The target is threonylcarbamoyl-AMP synthase from Mannheimia succiniciproducens, an enzyme involved in tRNA modification. Its site for this binder spans helices and loops, with hydrophobic side chains flanked by charged ones.

Target sequence: MELAQIVERLKKNEVVAYPTEAVFGLGCNPNSKSAVEKLLILKQRPVEKGLILVAHKLDLLLPFIDESRLKQSHWQLLTQQYDCPTTWVVPAKLSVPKFITGQFDSVAVRLCTHPAVAQLCEQTGFALTSTSANLSGLPPCKTAQQVRSQFGEFFPVLDMAVGNAVNPSEIRDIFSRQIFRRG

The starting design is a helical minibinder of 90 residues: SPPRTREERIEDKLRKIRRKFALLRELREQLPGEAEATLRVIEARERDVEALLRDVARNDSPDRAEVFNYILRFMANLLESYRRKVERRQ

In silico complex, binder last:
């Protein structure tokens, strides 16, 4: 699909596939409970695990982050460019619903400069949920054609290539720097 | 005739899901290789998908009805996608 069509689907609270640094992601409007529920059902993902949010600029992630608990050094980590894509677990605002945070009082966020993420976030005005584009038990999709093979030829997928990363993002705690998932 | 109860509407939707899984199985038998492997994974999830949709349907809100109908549309589109793949091989 063309970019404009994917933007329209996101605004209608549908689930779409889009390329990221290593694999295609499944994303939807994180501000819509029904959109997130569609995503969780498609993935068979327990709500308790929480979701990763991606955006090309920090402003779109700020509505989810409890800024009062972060220092300048934490903001530097969040905004730094990494050779390996890095997701940071940060304190969530109390207002952030549990369909985003899962069982935690935190939220996982990543600044992602992939052109697809940048264009989708710019044109929708919101961050995107991010989980690998695969049906439960199948391998993550690395091409738009693989997405169409797993999800059907009518599934909304942005026809762009993934980036140069070998692996999905590393996941770390912003305070302790503990690695929850290696990149 | 009187309108269907909420439970009757839910069961009708679940019957539609079961029919979709039966049709996917029929299409799998006509598709070799990667398509067959994908469809076997989907078929193995039939009970889990039904359980998730029963839970969504019991949450009594317009958003839940929208989610349930979205899943039905996804299944219909998936069936049409694989039906076209079978036709192209003939």
């Amino acid at each position: 699909m063309e970019l404009a069509q994917i933007v329209e689907r996101l605004k209608k609270n549908e689930v779409v596939a889009y390329p990221t640094e290593a694999v295609f992601g499944l994303g939807c409007n994180p501000n819509s409970k029904s959109a997130v529920e569609k995503l969780l059902i498609l993935k068979q993902r327990p709500v308790e695990k929480g979701l990763i949010l991606v955006a090309h600029k920090l402003d779109l992630l700020l509505p989810f982050i409890d800024e009062s608990r972060l220092k300048q050094s934490h903001w530097q980590l969040l905004t730094q460019q990494y050779d390996c894509p890095t997701t940071w677990v940060v304190p969530a605002k109390l207002s952030v619903p549990k369909f985003i945070t899962g069982q935690f009082d935190s939220v996982a966020v990543r600044l992602c400069t992939h052109p697809a993420v940048a264009q989708l976030c710019e044109q929708t005005g919101f961050a995107l949920t991010s989980t690998s584009a695969n049906l439960s038990g199948l391998p993550p999709c690395k091409t738009a054609q693989q997405v169409r093979s797993q999800f059907g030829e009518f599934f909304p997928v942005l026809d762009m290539a993934v980036g140069n990363a070998v692996n999905p993002s590393e996941i770390r705690d912003i305070f302790s720097r503990q690695i929850f998932r290696r990149g | 005739s009187p309108p269907r109860t909420r439970e009757e509407r839910i069961e009708d939707k679940l019957r539609k899901i079961r029919r979709k899984f039966a049709l996917l199985r029929e299409l799998r038998e006509q598709l070799p290789g990667e398509a067959e492997a994908t469809l076997r994974v989907i078929e193995a999830r039939e009970r889990d998908v039904e359980a998730l949709l029963r839970d969504v349907a019991r949450n009594d809100s317009p958003d839940r009805a929208e989610v349930f109908n979205y899943i039905l549309r996804f299944m219909a589109n998936l069936l049409e996608s694989y039906r076209r793949k079978v036709e192209r091989r003939q």

All structures here, and the outcomes judged from their interfaces, are computed rather than measured.

At the start, the binder's third helix makes most of the contact. Its Tyr70 lies against target Glu14, Val15 and Lys38, and its Phe74 against target Leu42, Phe151 and Phe155. Each candidate is built on the best design so far and compared with it.

The first candidate pairs V56Q with Y82H, and calculations indicate that it is about neutral toward complex formation. Binder position 56 has no stable target contact either way. His82 gives up the tyrosine's hydrogen bond to the backbone of target Ser149, but binder Glu34 gains a bond to that serine, perhaps compensating. The starting design stays.

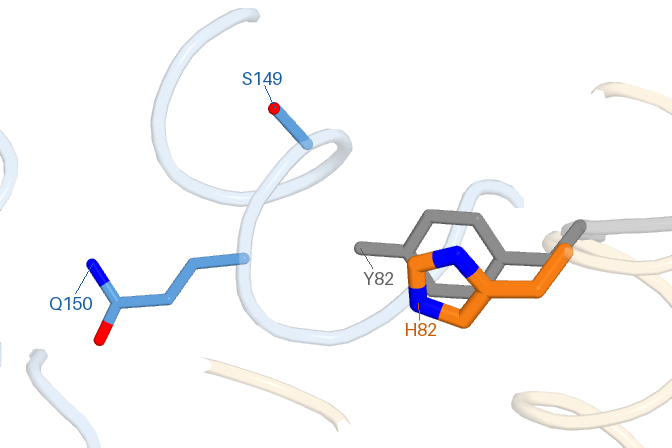
Y82H near target Ser149 and Gln150, with the old side chain gray, the new one orange and target residues blue. Only one of the repeated predictions is pictured each time, with dashes for its possible hydrogen bonds; some don't hold up in repeat predictions, and the text doesn't count them.

With K13M and T38V installed, the binder is predicted to be slightly superior. Position 13 does not engage the target. Val38 touches target Leu138 and Gln150 as threonine did, and trading a hydroxyl for a methyl may suit the leucine, though neither mutation is tested alone. Both carry forward.

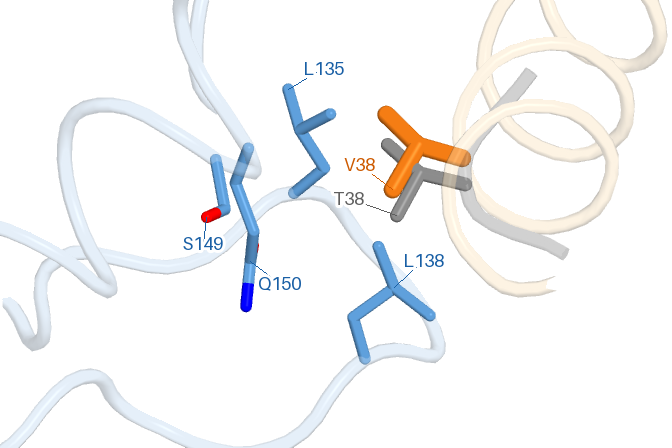
T38V with target Leu135, Leu138, Ser149 and Gln150.

Against the best design so far, the L78I and R84I candidate roughly ties on predicted affinity. Ile78 rests on target Phe151, which leucine only grazed, while Ile84 loses the arginine's contact with target Phe154. Gain and loss may cancel, and neither mutation is kept.

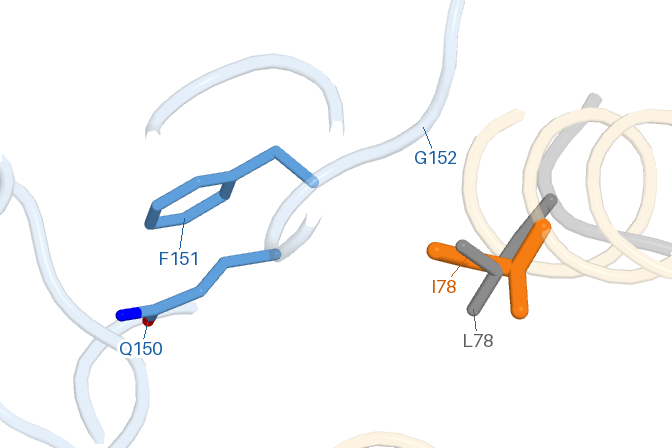
L78I with target Gln150, Phe151 and Gly152.

Calculations indicate that V67N, F74L and R84N together strongly disfavor complex formation. Asn67 trades contact with target Ser34 and Lys38 for contact with Ile41 and a hydrogen bond to Glu37. Leu74 keeps target Phe155 but loses Leu42 and Phe151, and Asn84 leaves target Phe154. Thinner hydrophobic packing is a plausible cause, and the set is dropped.

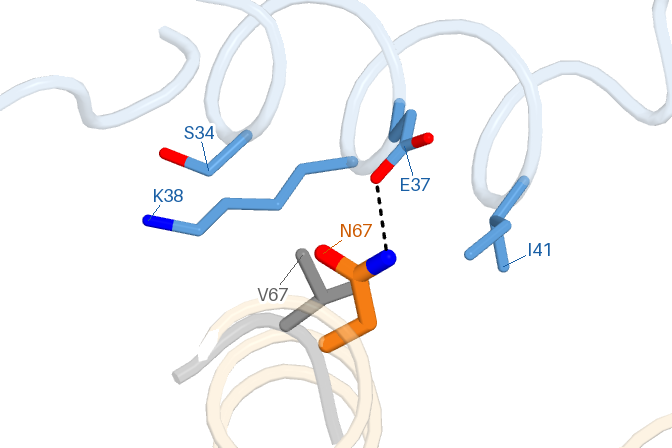
V67N with target Ser34, Glu37, Lys38 and Ile41.

With Y70E and Y82S, the binder is expected to be far inferior. No reliable bound arrangement emerges, so we can reason only from what is removed. Tyr70 lay against target Glu14, Val15, Lys38 and Leu42 and hydrogen-bonded to the Val15 backbone, while Tyr82 bonded to the backbone of target Ser149. Glutamate probably cannot replace a broad ring, especially beside acidic Glu14. Both mutations are discarded.

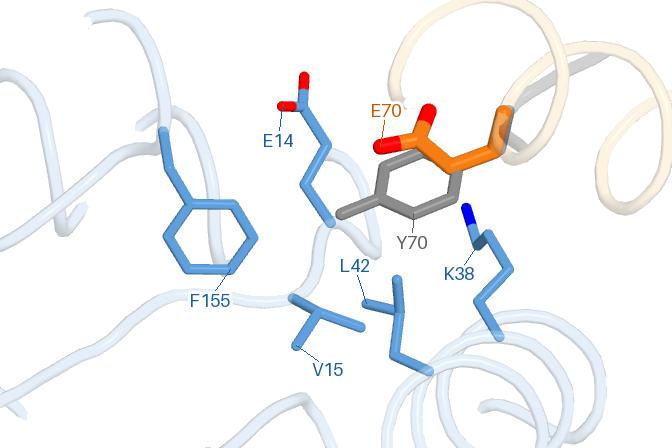
Y70E with target Glu14, Val15, Lys38, Leu42 and Phe155.

The L53R and F74W candidate wins narrowly on predicted affinity. Arg53 loses the leucine's contact with target Ile41. Trp74 keeps target Leu42, reaches Leu135 and exchanges packing against Phe151 and Phe155 for a hydrogen bond to the Phe151 backbone. Its ring NH, a donor that phenylalanine lacks, may contribute. The pair carries forward.

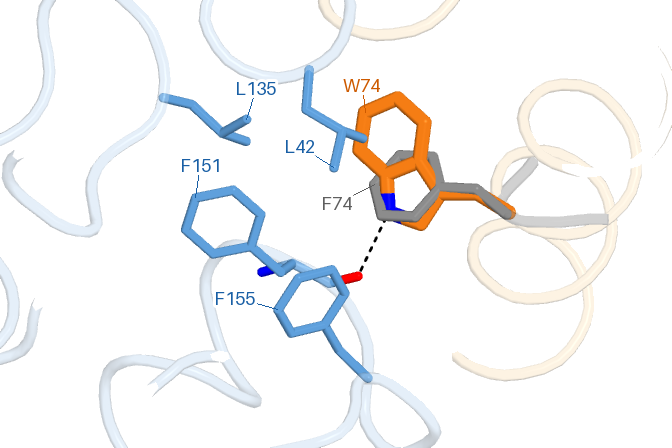
F74W among target Leu42, Leu135, Phe151 and Phe155.

P32G combined with the reversion W74F is calculated to disfavor complex formation strongly. Phe74 retains target Leu42 and regains Phe155, but loses Leu135 and the bond to Phe151. Binder position 32 sits in a loop and makes no stable target contact. Replacing rigid proline with flexible glycine could loosen the fold, but the two effects cannot be separated. Neither mutation is kept.

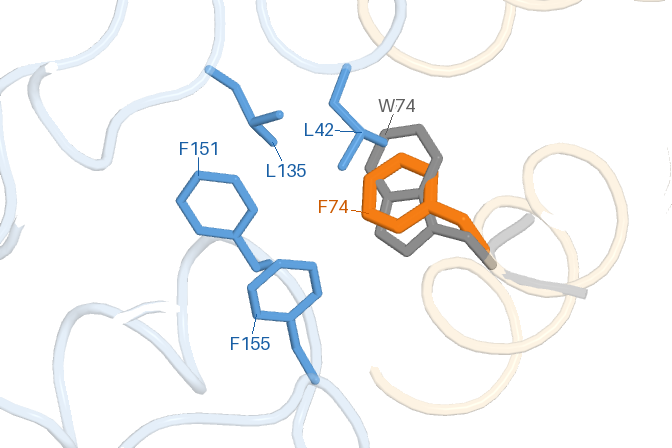
W74F with target Leu42, Leu135, Phe151 and Phe155.

With R58E, R64M and W74F installed, the binder is predicted to be superior. Position 58 makes no stable contact, and Met64 forfeits a salt bridge to target Glu37. This time, however, Phe74 meets target Leu42, Leu135, Phe151 and Phe155 together. The first helix also joins in, with binder Leu14 on target Ile41 and binder Phe21 on target Leu42 and Gln44, while Arg45 of the second helix lets go of that stretch. The same reversion has now accompanied opposite outcomes, so its surroundings appear to matter. All three mutations carry forward.

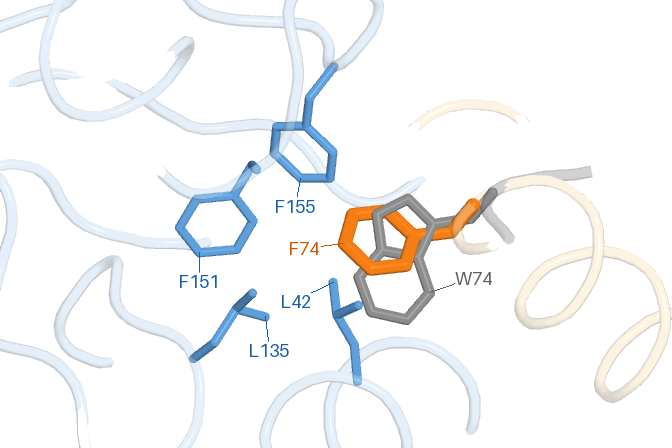
W74F among target Leu42, Leu135, Phe151 and Phe155.

Against the best design so far, D60Q wins slightly on modelled affinity and is kept. Neither side chain at this loop position holds a target contact. Binder Phe68 newly meets target Ile41, so the benefit may be indirect.

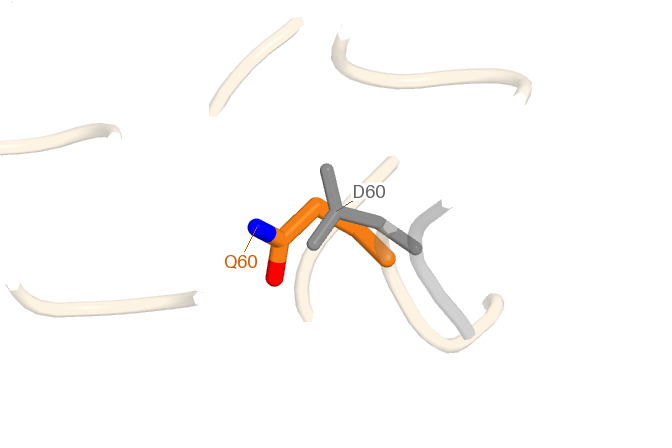
D60Q, with no target residue near enough to draw.

Calculations indicate that N77L with L78W disfavors complex formation. Leu77 touches target Phe154 as asparagine did. Trp78 sits against target Leu135 instead of Phe151, and binder Phe74 loses its own contact with Leu135. The bulky tryptophan may be crowding its neighbour. The pair is dropped.

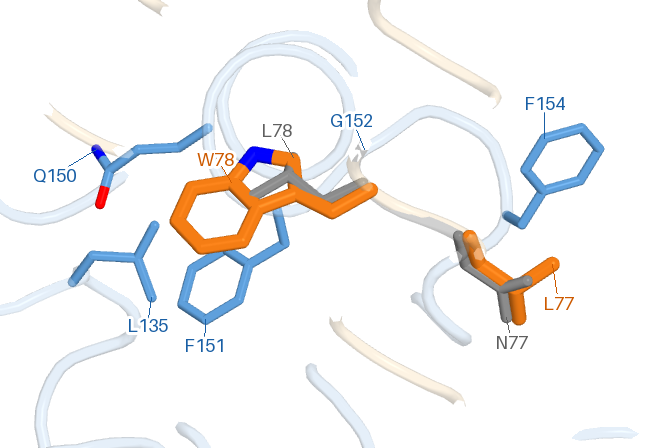
L78W and N77L with target Leu135, Phe151 and Phe154.

With F21H and E66N, the binder is expected to be inferior. His21 hydrogen-bonds to target Gln44 but loses the phenylalanine's packing against Leu42 and Gln44. Uncharged Asn66 only brushes target Ser34 and Lys38, where glutamate formed a salt bridge with the lysine. Either loss could matter, and neither mutation stays.

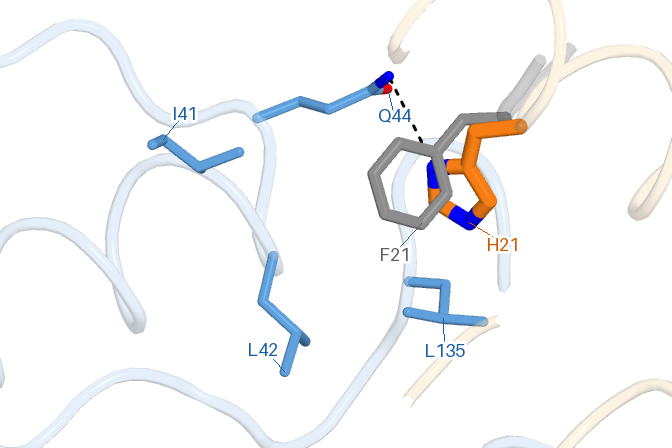
F21H with target Ile41, Leu42, Gln44 and Leu135.

The R19K and K85R candidate about ties on predicted affinity. Both swaps preserve charge, and position 19 stays out of the interface. Arg85 hydrogen-bonds to the backbone of target Ser149, which lysine scarcely reached, but binder Phe21 slips off target Leu42. A new hydrogen bond need not bring a net gain, and the pair is set aside.

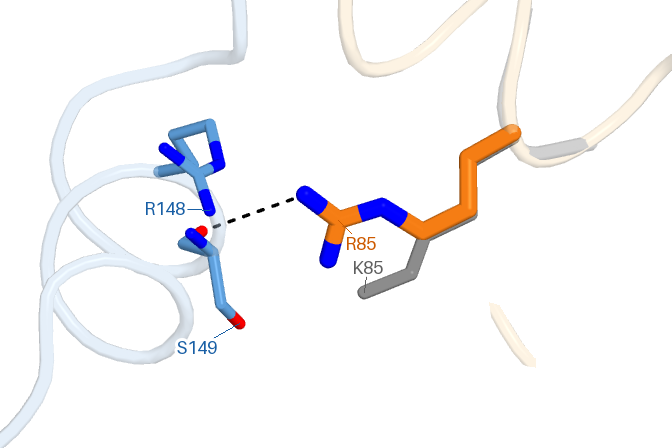
K85R beside target Arg148 and Ser149.

R28S, F74N and S81Q together are calculated to disfavor complex formation strongly. Ser28 loses the arginine's contacts with target Leu138 and Gln150 and its bond to the Ser149 backbone. Small, polar Asn74 only grazes target Phe155, vacating the hydrophobic cluster. Gln81 preserves the serine's bond to the backbone of target Glu153, so the other two mutations are likelier causes. None is kept.

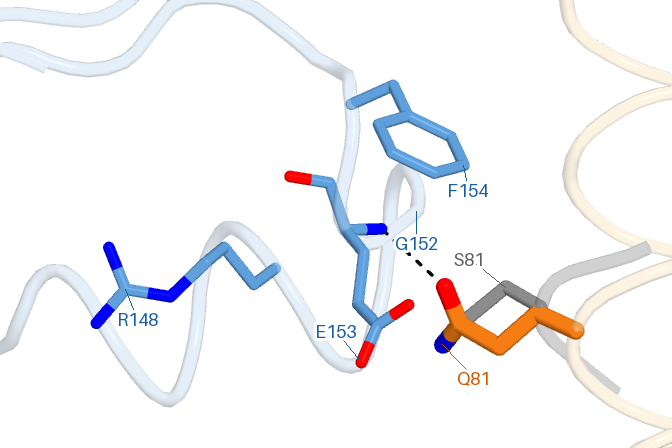
S81Q with target Arg148, Gly152, Glu153 and Phe154.

With V67Q installed, the binder is predicted to be about equivalent. Gln67 still lies against target Ser34 and Lys38, and it hydrogen-bonds to Glu37, which valine simply touched. This polar edge of the site seems to tolerate glutamine, but valine stays.

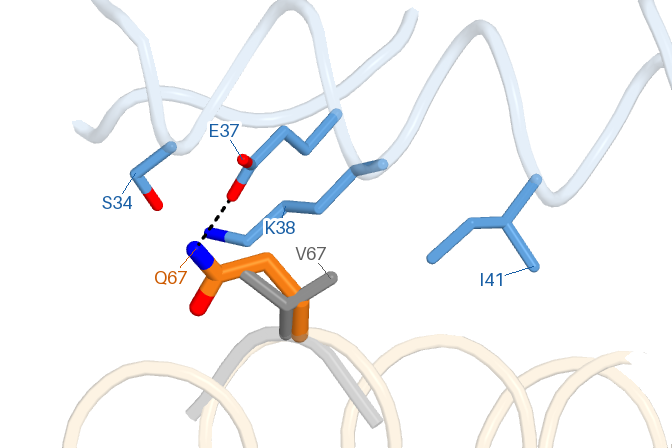
V67Q with target Ser34, Glu37, Lys38 and Ile41.

Against the best design so far, V67E loses on predicted affinity. Glu67 also touches target Ser34 and Lys38, even hydrogen-bonding to the serine, but it puts a negative charge near target Glu37. Since similarly shaped glutamine is tolerated, repulsion is the likely explanation. The mutation is discarded.

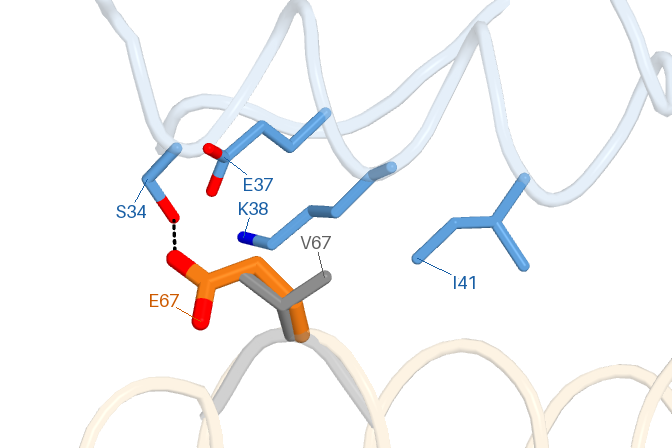
V67E with target Ser34, Glu37, Lys38 and Ile41.

The best design overall carries K13M, T38V, L53R, R58E, D60Q and R64M. It is predicted to bind far better than the start, with a confidently modelled interface.

Final sequence: SPPRTREERIEDMLRKIRRKFALLRELREQLPGEAEAVLRVIEARERDVEALRRDVAENQSPDMAEVFNYILRFMANLLESYRRKVERRQ

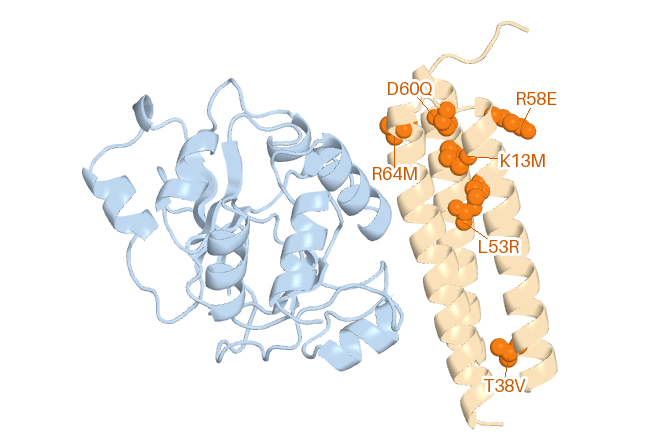
The final complex, with the target pale blue, the binder pale orange and side chains that differ from the start as orange spheres.

For this target, the predictions favor an aromatic centre on the binder's third helix. Phe74 sits among target Leu42, Leu135, Phe151 and Phe155, where tryptophan can also serve, and Tyr70 covers target Glu14, Val15 and Lys38. Medium-sized hydrophobic residues, Ile71 and Leu78, support them. From the first helix, hydrophobic Leu14 and Phe21 cover target Ile41 and Leu42, and the long Arg28 reaches the backbone of target Ser149.

At the edges, the favored design matches charges, with binder Glu66 facing target Lys38 and binder Arg84 and Arg88 facing target Glu153. Binder position 67 does best with uncharged valine or glutamine, and glutamate there is the clearest thing to avoid. The predictions also argue against smaller side chains at 74, glutamate at 70, tryptophan at 78 and glycine at 32, though less certainly, because each was tried only alongside other mutations.